A phenylalanine on a strand of the target lies against both a strand and a helix of the starting binder. The target is a HesB-like selenoprotein from Peptostreptococcaceae, or possibly one domain of it, and the binder is an 85-residue miniprotein.

Target sequence: MENVISIDKKASDELKSILSSMSINADTIRIFISGMACHGPMFNIAKDEEKSNDYATEFDGIKYVADKALMEEFGGFEIQYLEEDSFHGLYVKPQIVADAGGCGSCSGCH

Starting binder: DDWEIDVIRRGNGKYLALVLREKKDNMERFVFLKAKISKLKTEEGIRKFASALKRYAKELLNFSEEEAEEIKKEAYEMLIEFLRQ

The two are predicted to dock like this:
Amino acid sequence: MENVISIDKKASDELKSILSSMSINADTIRIFISGMACHGPMFNIAKDEEKSNDYATEFDGIKYVADKALMEEFGGFEIQYLEEDSFHGLYVKPQIVADAGGCGSCSGCH
Amino acid sequence: DDWEIDVIRRGNGKYLALVLREKKDNMERFVFLKAKISKLKTEEGIRKFASALKRYAKELLNFSEEEAEEIKKEAYEMLIEFLRQ
Repeated sequence: MENVISIDKKASDELKSILSSMSINADTIRIFISGMACHGPMFNIAKDEEKSNDYATEFDGIKYVADKALMEEFGGFEIQYLEEDSFHGLYVKPQIVADAGGCGSCSGCH
Repeated sequence: DDWEIDVIRRGNGKYLALVLREKKDNMERFVFLKAKISKLKTEEGIRKFASALKRYAKELLNFSEEEAEEIKKEAYEMLIEFLRQ
């Protein structure tokens, strides 16, 4: 299967550290569509429980899940820990990057 | 309004993390950002950090502009109070 959920070690370590600091007992993390922007759907992570229609994989003690239909539509996901403008955070990137066209005709996307 | 912001000192005291979390539809969604405390010694740096959380609230948690502005204001106030200690 080419459709996978991947996360690098740095991102995994940071996620686990933040969850521990907030006393969130999360052994299952769901990737989901969080919204829709001019440049395509936005994705994020949440604490959830695994469901029967999920793709699931485990990395470093955490199970990462997503609806199988979502995996098929977007080709899988990659969770990255990135620094942007002196801030560090997690980003969820689909393998199939949708291009919804230019934002020139979409007022209020930003 | 089931969102909540936490300010957490990290990295042997060299970093602050802002964590925004929301319980919705029986899920607990969250986003976090870290910044070096050295970048937070000015009002401008603090506002940039709070503004970054606002952007992530809109982009990653799908908050409205109005709610995201409330999140930014609360984050700013919490950072100021935390750093006064």

Every structure and binding verdict here comes from computation, not experiment.

That phenylalanine is the target's Phe87. The binder's third strand runs across the site, making backbone hydrogen bonds with target Lys47 and His88, while its first two strands meet the target helix bearing Ile18 and Met22. All substitutions are in the binder, and each mutant is built on and compared with the working design, the best so far.

The first mutant combines M27V, F30D and F32V. Met27 touches target Ala46 and Asp48, Phe30 lies among target Leu15, Leu19, Ile29, Ile45 and Ala46, and Phe32 meets target Glu14, Ile18 and Leu90. Predicted affinity falls steeply, and no reliable pose emerges. Losing both rings and placing a charge in a hydrophobic pocket are likely costs, though they cannot be separated.

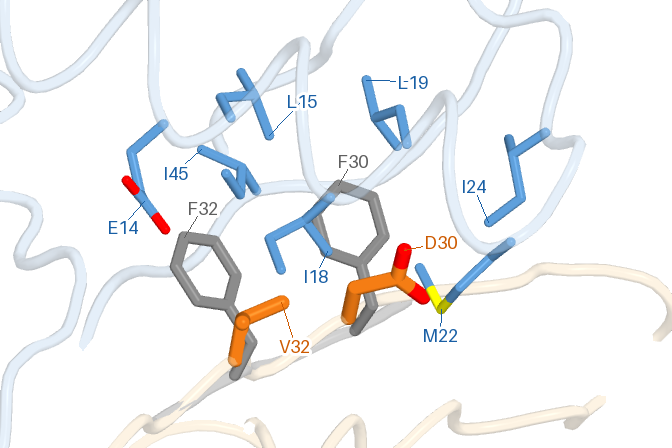
F30D and F32V are overlaid on the earlier pose near target Leu15, Ile18 and Ile45, with old side chains gray, new ones orange and target residues blue. Each close-up shows one of several predicted models, with close polar atoms joined by dashes; the text follows the consensus of the predictions, so the two can differ.

A35P replaces an alanine resting against target Phe87. The mutant ranks worse, and its placement is uncertain. Proline lacks an amide hydrogen and restricts the backbone, so it probably distorts this end of the strand.

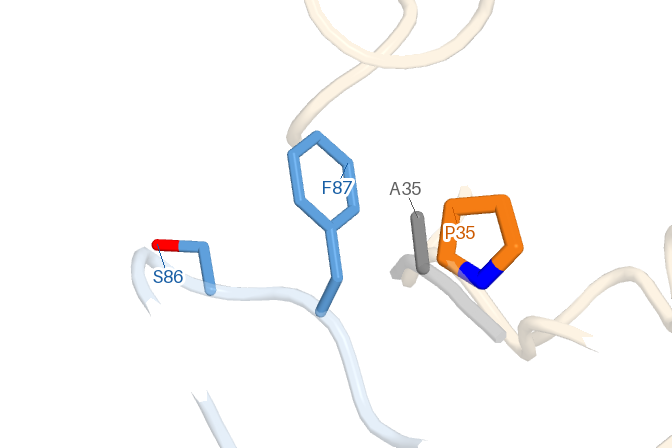
A35P is overlaid on the earlier pose beside target Ser86 and Phe87.

R10K changes an arginine that hydrogen-bonds to target Ser17 and Ser21. The result is a predicted gain, and this becomes the working design. Lysine keeps those bonds and adds one to the backbone of Ser17, suggesting that its compact amine fits the helix surface better.

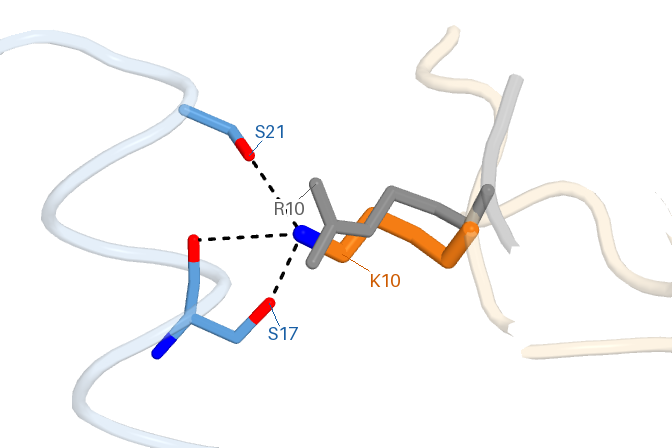
R10K is shown with target Ser17 and Ser21.

R21Y, M27I, V31N and A52I come together. Arg21 leans on target Met22, Met27 on target Ala46 and Asp48, and Ala52 on target Phe87, while Val31 grazes target Asn44. This mutant is far inferior by the score. With no dependable pose, the cause stays unresolved.

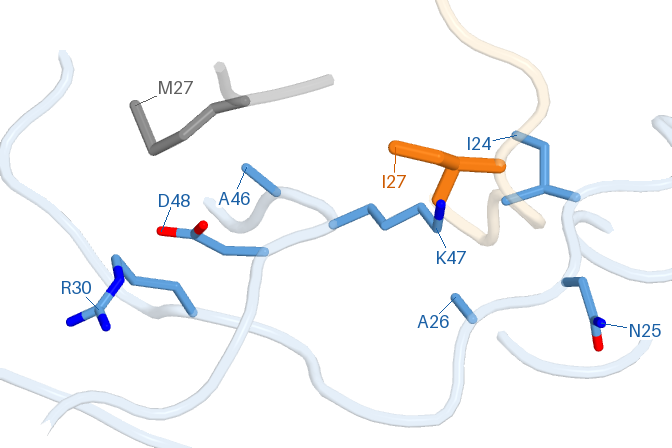
M27I is overlaid on the earlier pose near target Arg30, Ala46 and Asp48.

E28L alters a glutamate that touches target Ile24 and pairs through its backbone with target Lys47. Predicted affinity rises, and the leucine is kept. It preserves both interactions and also lies against Lys47. The likely explanation is that isoleucine and the hydrocarbon stem of lysine make a good seat for a nonpolar side chain.

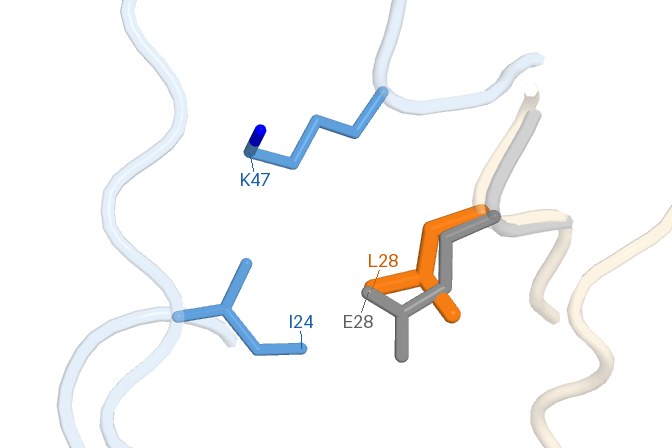
E28L is shown with target Ile24 and Lys47.

The next mutant carries A17V, L33Y and L60V. Ala17 and Leu33 only brush target Ile18 and His88, respectively, while Leu60 rests on target Asn44 and bonds through its backbone to that residue and target Ser34. A large predicted loss follows, without a credible pose. Valine's poor fit in helices could matter at position 60, but the other substitutions may be responsible.

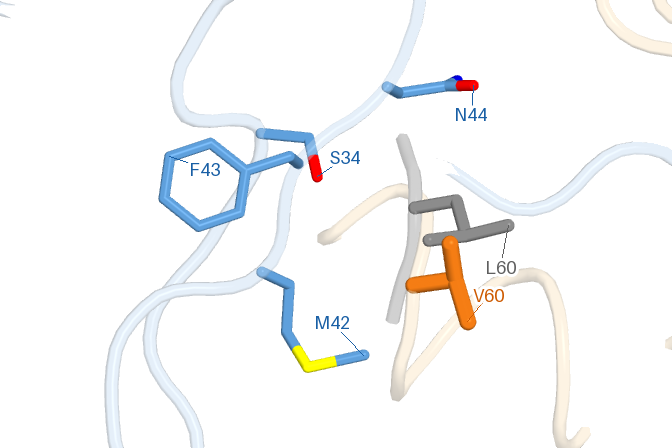
L60V is overlaid on the earlier pose near target Ser34 and Asn44.

F30K, L33F, K36N and A52G replace the pocket-filling Phe30, Leu33 near target His88, Lys36 with no lasting partner, and Ala52 against target Phe87. The mutant ranks far worse and cannot be placed reliably. A charge at position 30 is again a plausible culprit, and again it does not come alone.

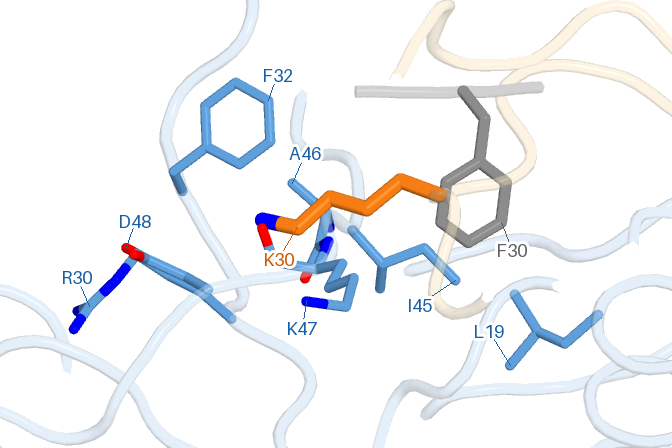
F30K is overlaid on the earlier pose near target Leu19, Ile45 and Ala46.

D6N, L33V, A35T and E59F are made at once. Ala35 touches target Phe87, and the others make glancing contacts: Asp6 with target Met22, Leu33 with target His88, and Glu59 with target Ser34 and Met42. The mutant is superior by the score, so all four are carried forward. Asn6 now rests on Met22, Val33 on Phe87 and Phe59 on Met42, while Thr35 keeps Phe87 and hydrogen-bonds to the backbone of target Ser86. Better coverage of hydrophobic side chains probably helps, though no single substitution can be credited.

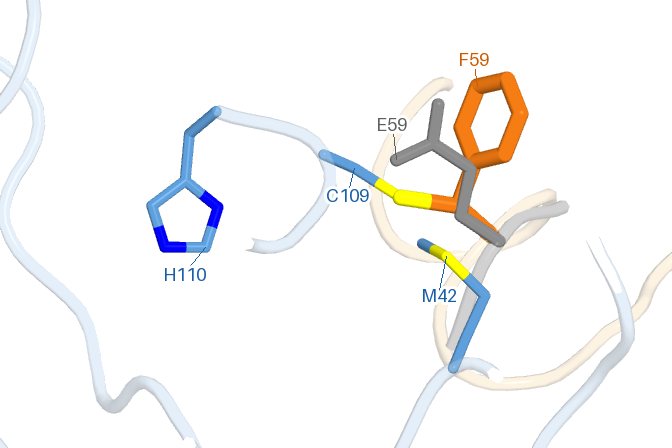
E59F is shown with target Met42, Cys109 and His110.

L60Q replaces a leucine that lies on target Asn44 and bonds to it through the backbone. Predicted affinity is essentially unchanged, and leucine stays. The backbone of Gln60 bonds to target Ser34 instead, and binder Asn62 gains contact with target Gly35 and Met42, apparently an even trade.

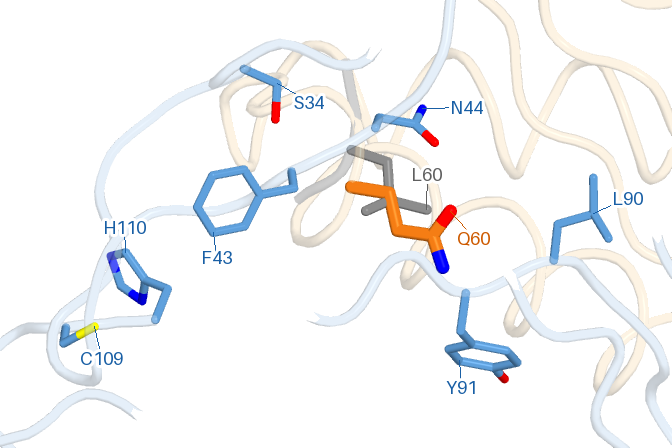
L60Q is shown with target Ser34 and Asn44.

Another mutant joins K48R, A52I, L61Q and N62Q. Ala52 sits against target Phe87, which Lys48 merely skims, and Leu61 and Asn62 lightly touch target Asn44 and Ser34, respectively. It ranks worse. Ile52 still meets Phe87 and Gln62 settles on target Ser34 and Gly35, but binder Leu60 lets go of Asn44 and bonds to Ser34. A similar shift was harmless with L60Q, so the contacts offer no clear explanation.

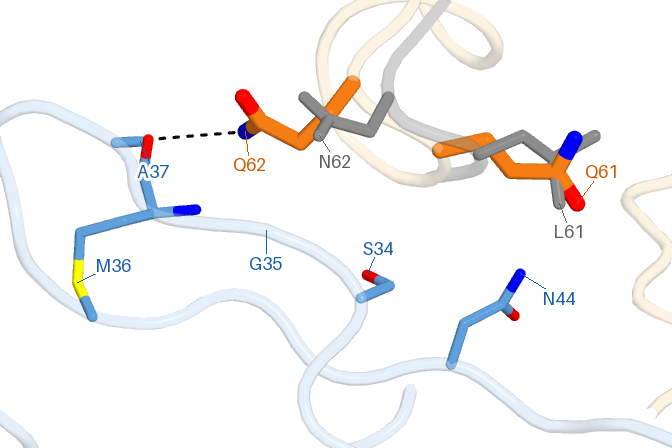
N62Q and L61Q are shown with target Ser34, Gly35 and Asn44.

F32Y adds a hydroxyl to the ring lying on target Ile18 and Leu90. Predicted affinity falls sharply. Tyrosine keeps those contacts, reaches target Gly89 and hydrogen-bonds to target Glu14. Elsewhere, binder Lys10 trades its bonds to target Ser21 and the Ser17 backbone for a salt bridge with Glu14, and binder Phe30 loses target Ile29. Making room for the hydroxyl seems to shift the interface, at a cost the new polar bonds do not repay.

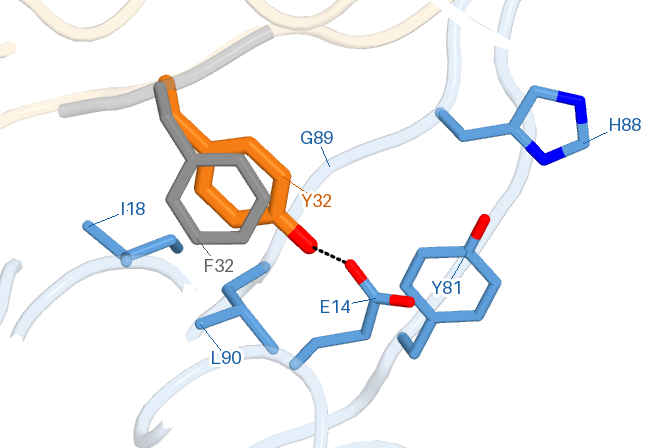
F32Y is shown with target Glu14, Ile18, Gly89 and Leu90.

F30L, K48E, F59E and K72R involve Phe30 in its pocket, Lys48 at the fringe of target Phe87, Phe59 on target Met42, and Lys72, which has no regular partner. The outcome is a predicted loss. Leu30 makes backbone bonds to target Asn44 and Ile45 but no longer fills the pocket, and Glu59 scarcely reaches Met42. Losing either ring could account for it.

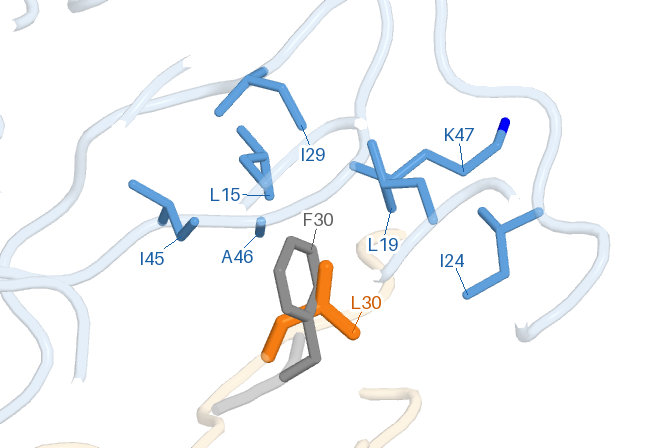
F30L is shown with target Leu15, Leu19, Ile29 and Ile45.

I8L, N26G and L61M change Ile8, which lies on target Ser21 and Met22, and Asn26 and Leu61, which brush target Asp48 and Asn44, respectively. This mutant ranks better and becomes the working design. Leu8 keeps the same partners, and Gly26 and Met61 remain peripheral. The contacts do not explain the gain, although glycine may ease a bend in its loop.

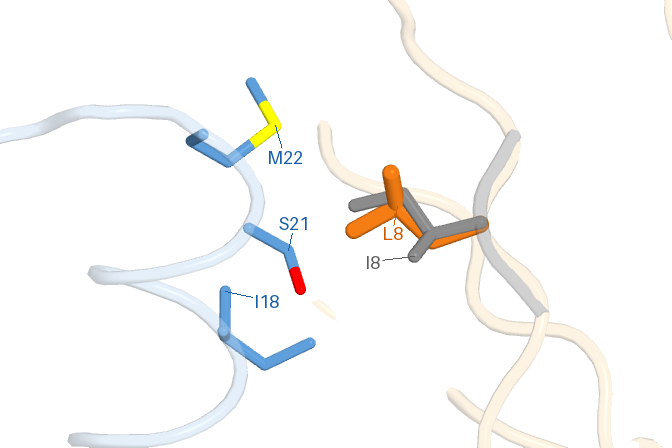
I8L is shown with target Ile18, Ser21 and Met22.

R29E, F30L and L60Q follow. Arg29 leans on the target's Phe32, binder Phe30 fills its pocket, and the Leu60 backbone bonds to target Ser34 and Asn44. The predicted loss is large. Glu29 adds a hydrogen bond to Asn44 and Gln60 keeps the backbone bonds, but Leu30 reaches only target Leu15 and Ile45 within the pocket. Binder Val19 also leaves target Ile18 and Met22. Since L60Q alone was neutral earlier, suspicion falls on the underfilled pocket or the charge reversal.

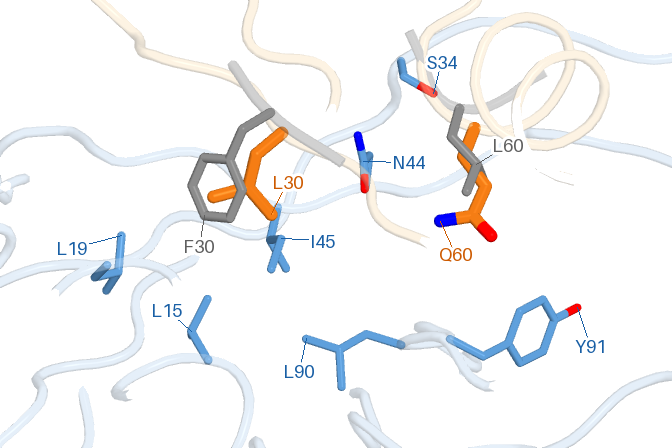
F30L and L60Q are shown with target Leu15, Ile45, Ser34 and Asn44.

K39F replaces a lysine that just reaches target Ser86. The mutant ranks about level and is not kept. The ring lies on target Ser86 and Phe87, while binder Met27 loses target Arg30. Extra contact at this edge appears to add little.

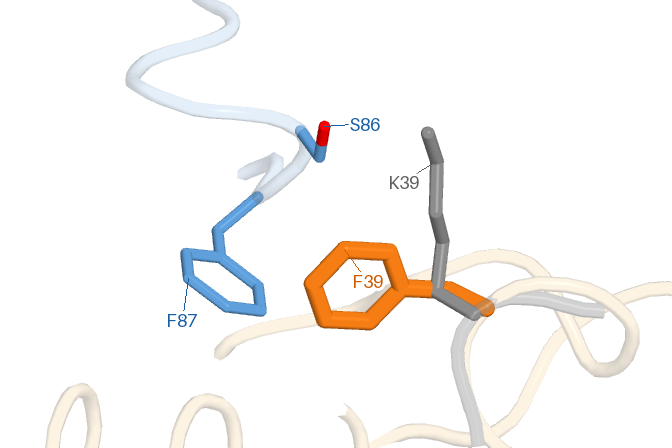
K39F is shown with target Ser86 and Phe87.

F32Y, A52Q, R55E and M61R are combined. Binder Phe32 touches target Glu14, Ile18 and Leu90, Ala52 and more faintly Arg55 touch target Phe87, and Met61 skims target Ser34 and Asn44. The mutant is much inferior by the score. Tyr32 exchanges Leu90 for target Gly89, and Gln52 bonds to the backbone of target Ser86, while binder Thr35 loses both Ser86 and Phe87. F32Y was costly alone and may suffice here, though uncovering Phe87 could add to the loss.

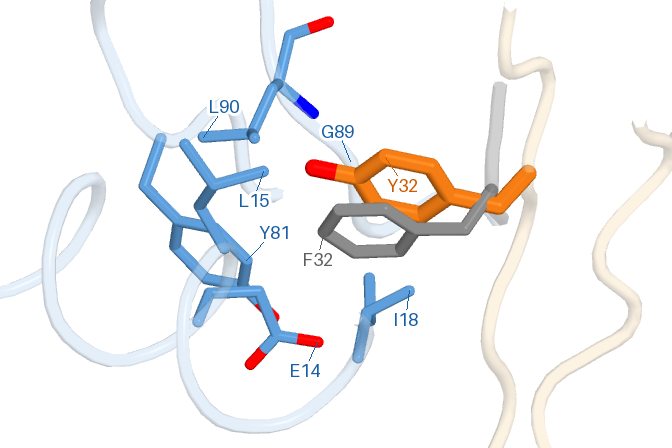
F32Y is shown with target Glu14, Ile18, Gly89 and Leu90.

The best design overall carries D6N, I8L, R10K, N26G, E28L, L33V, A35T, E59F and L61M. It ranks far better than the start, and its interface is confidently predicted. In this model, binder Phe59 lies against target Cys109.

Final binder: DDWEINVLRKGNGKYLALVLREKKDGMLRFVFVKTKISKLKTEEGIRKFASALKRYAKFLMNFSEEEAEEIKKEAYEMLIEFLRQ

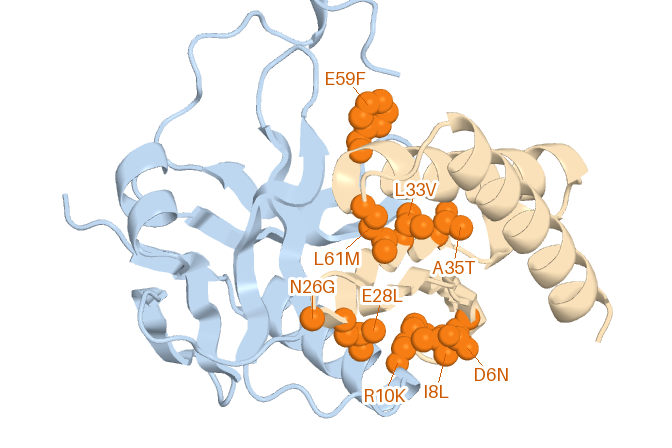
The final complex has the target in pale blue and the binder in pale orange, with side chains that differ from the start as orange spheres.

The predictions favor a binder strand that pairs with target Lys47 and His88 and presents phenylalanines at positions 30 and 32. The first fills the pocket around target Leu15, Leu19 and Ile45, and the second covers target Ile18 and Leu90. Tyrosine is disfavored at 32. Smaller or charged residues at 30 appear only in losing mutants, though always alongside other substitutions.

Around this core, the predictions favor leucine at binder position 28 and lysine at 10, facing target Ser17 and Ser21. Binder Lys34 retains a salt bridge to target Glu14. Less firmly, the models support nonpolar cover for target Met22 from positions 8 and 19, a ring at 59, and a cradle for target Phe87 made of binder Val33, Thr35, Phe49 and a small Ala52. They argue against proline at 35, and against adding polar bonds at the expense of hydrophobic packing.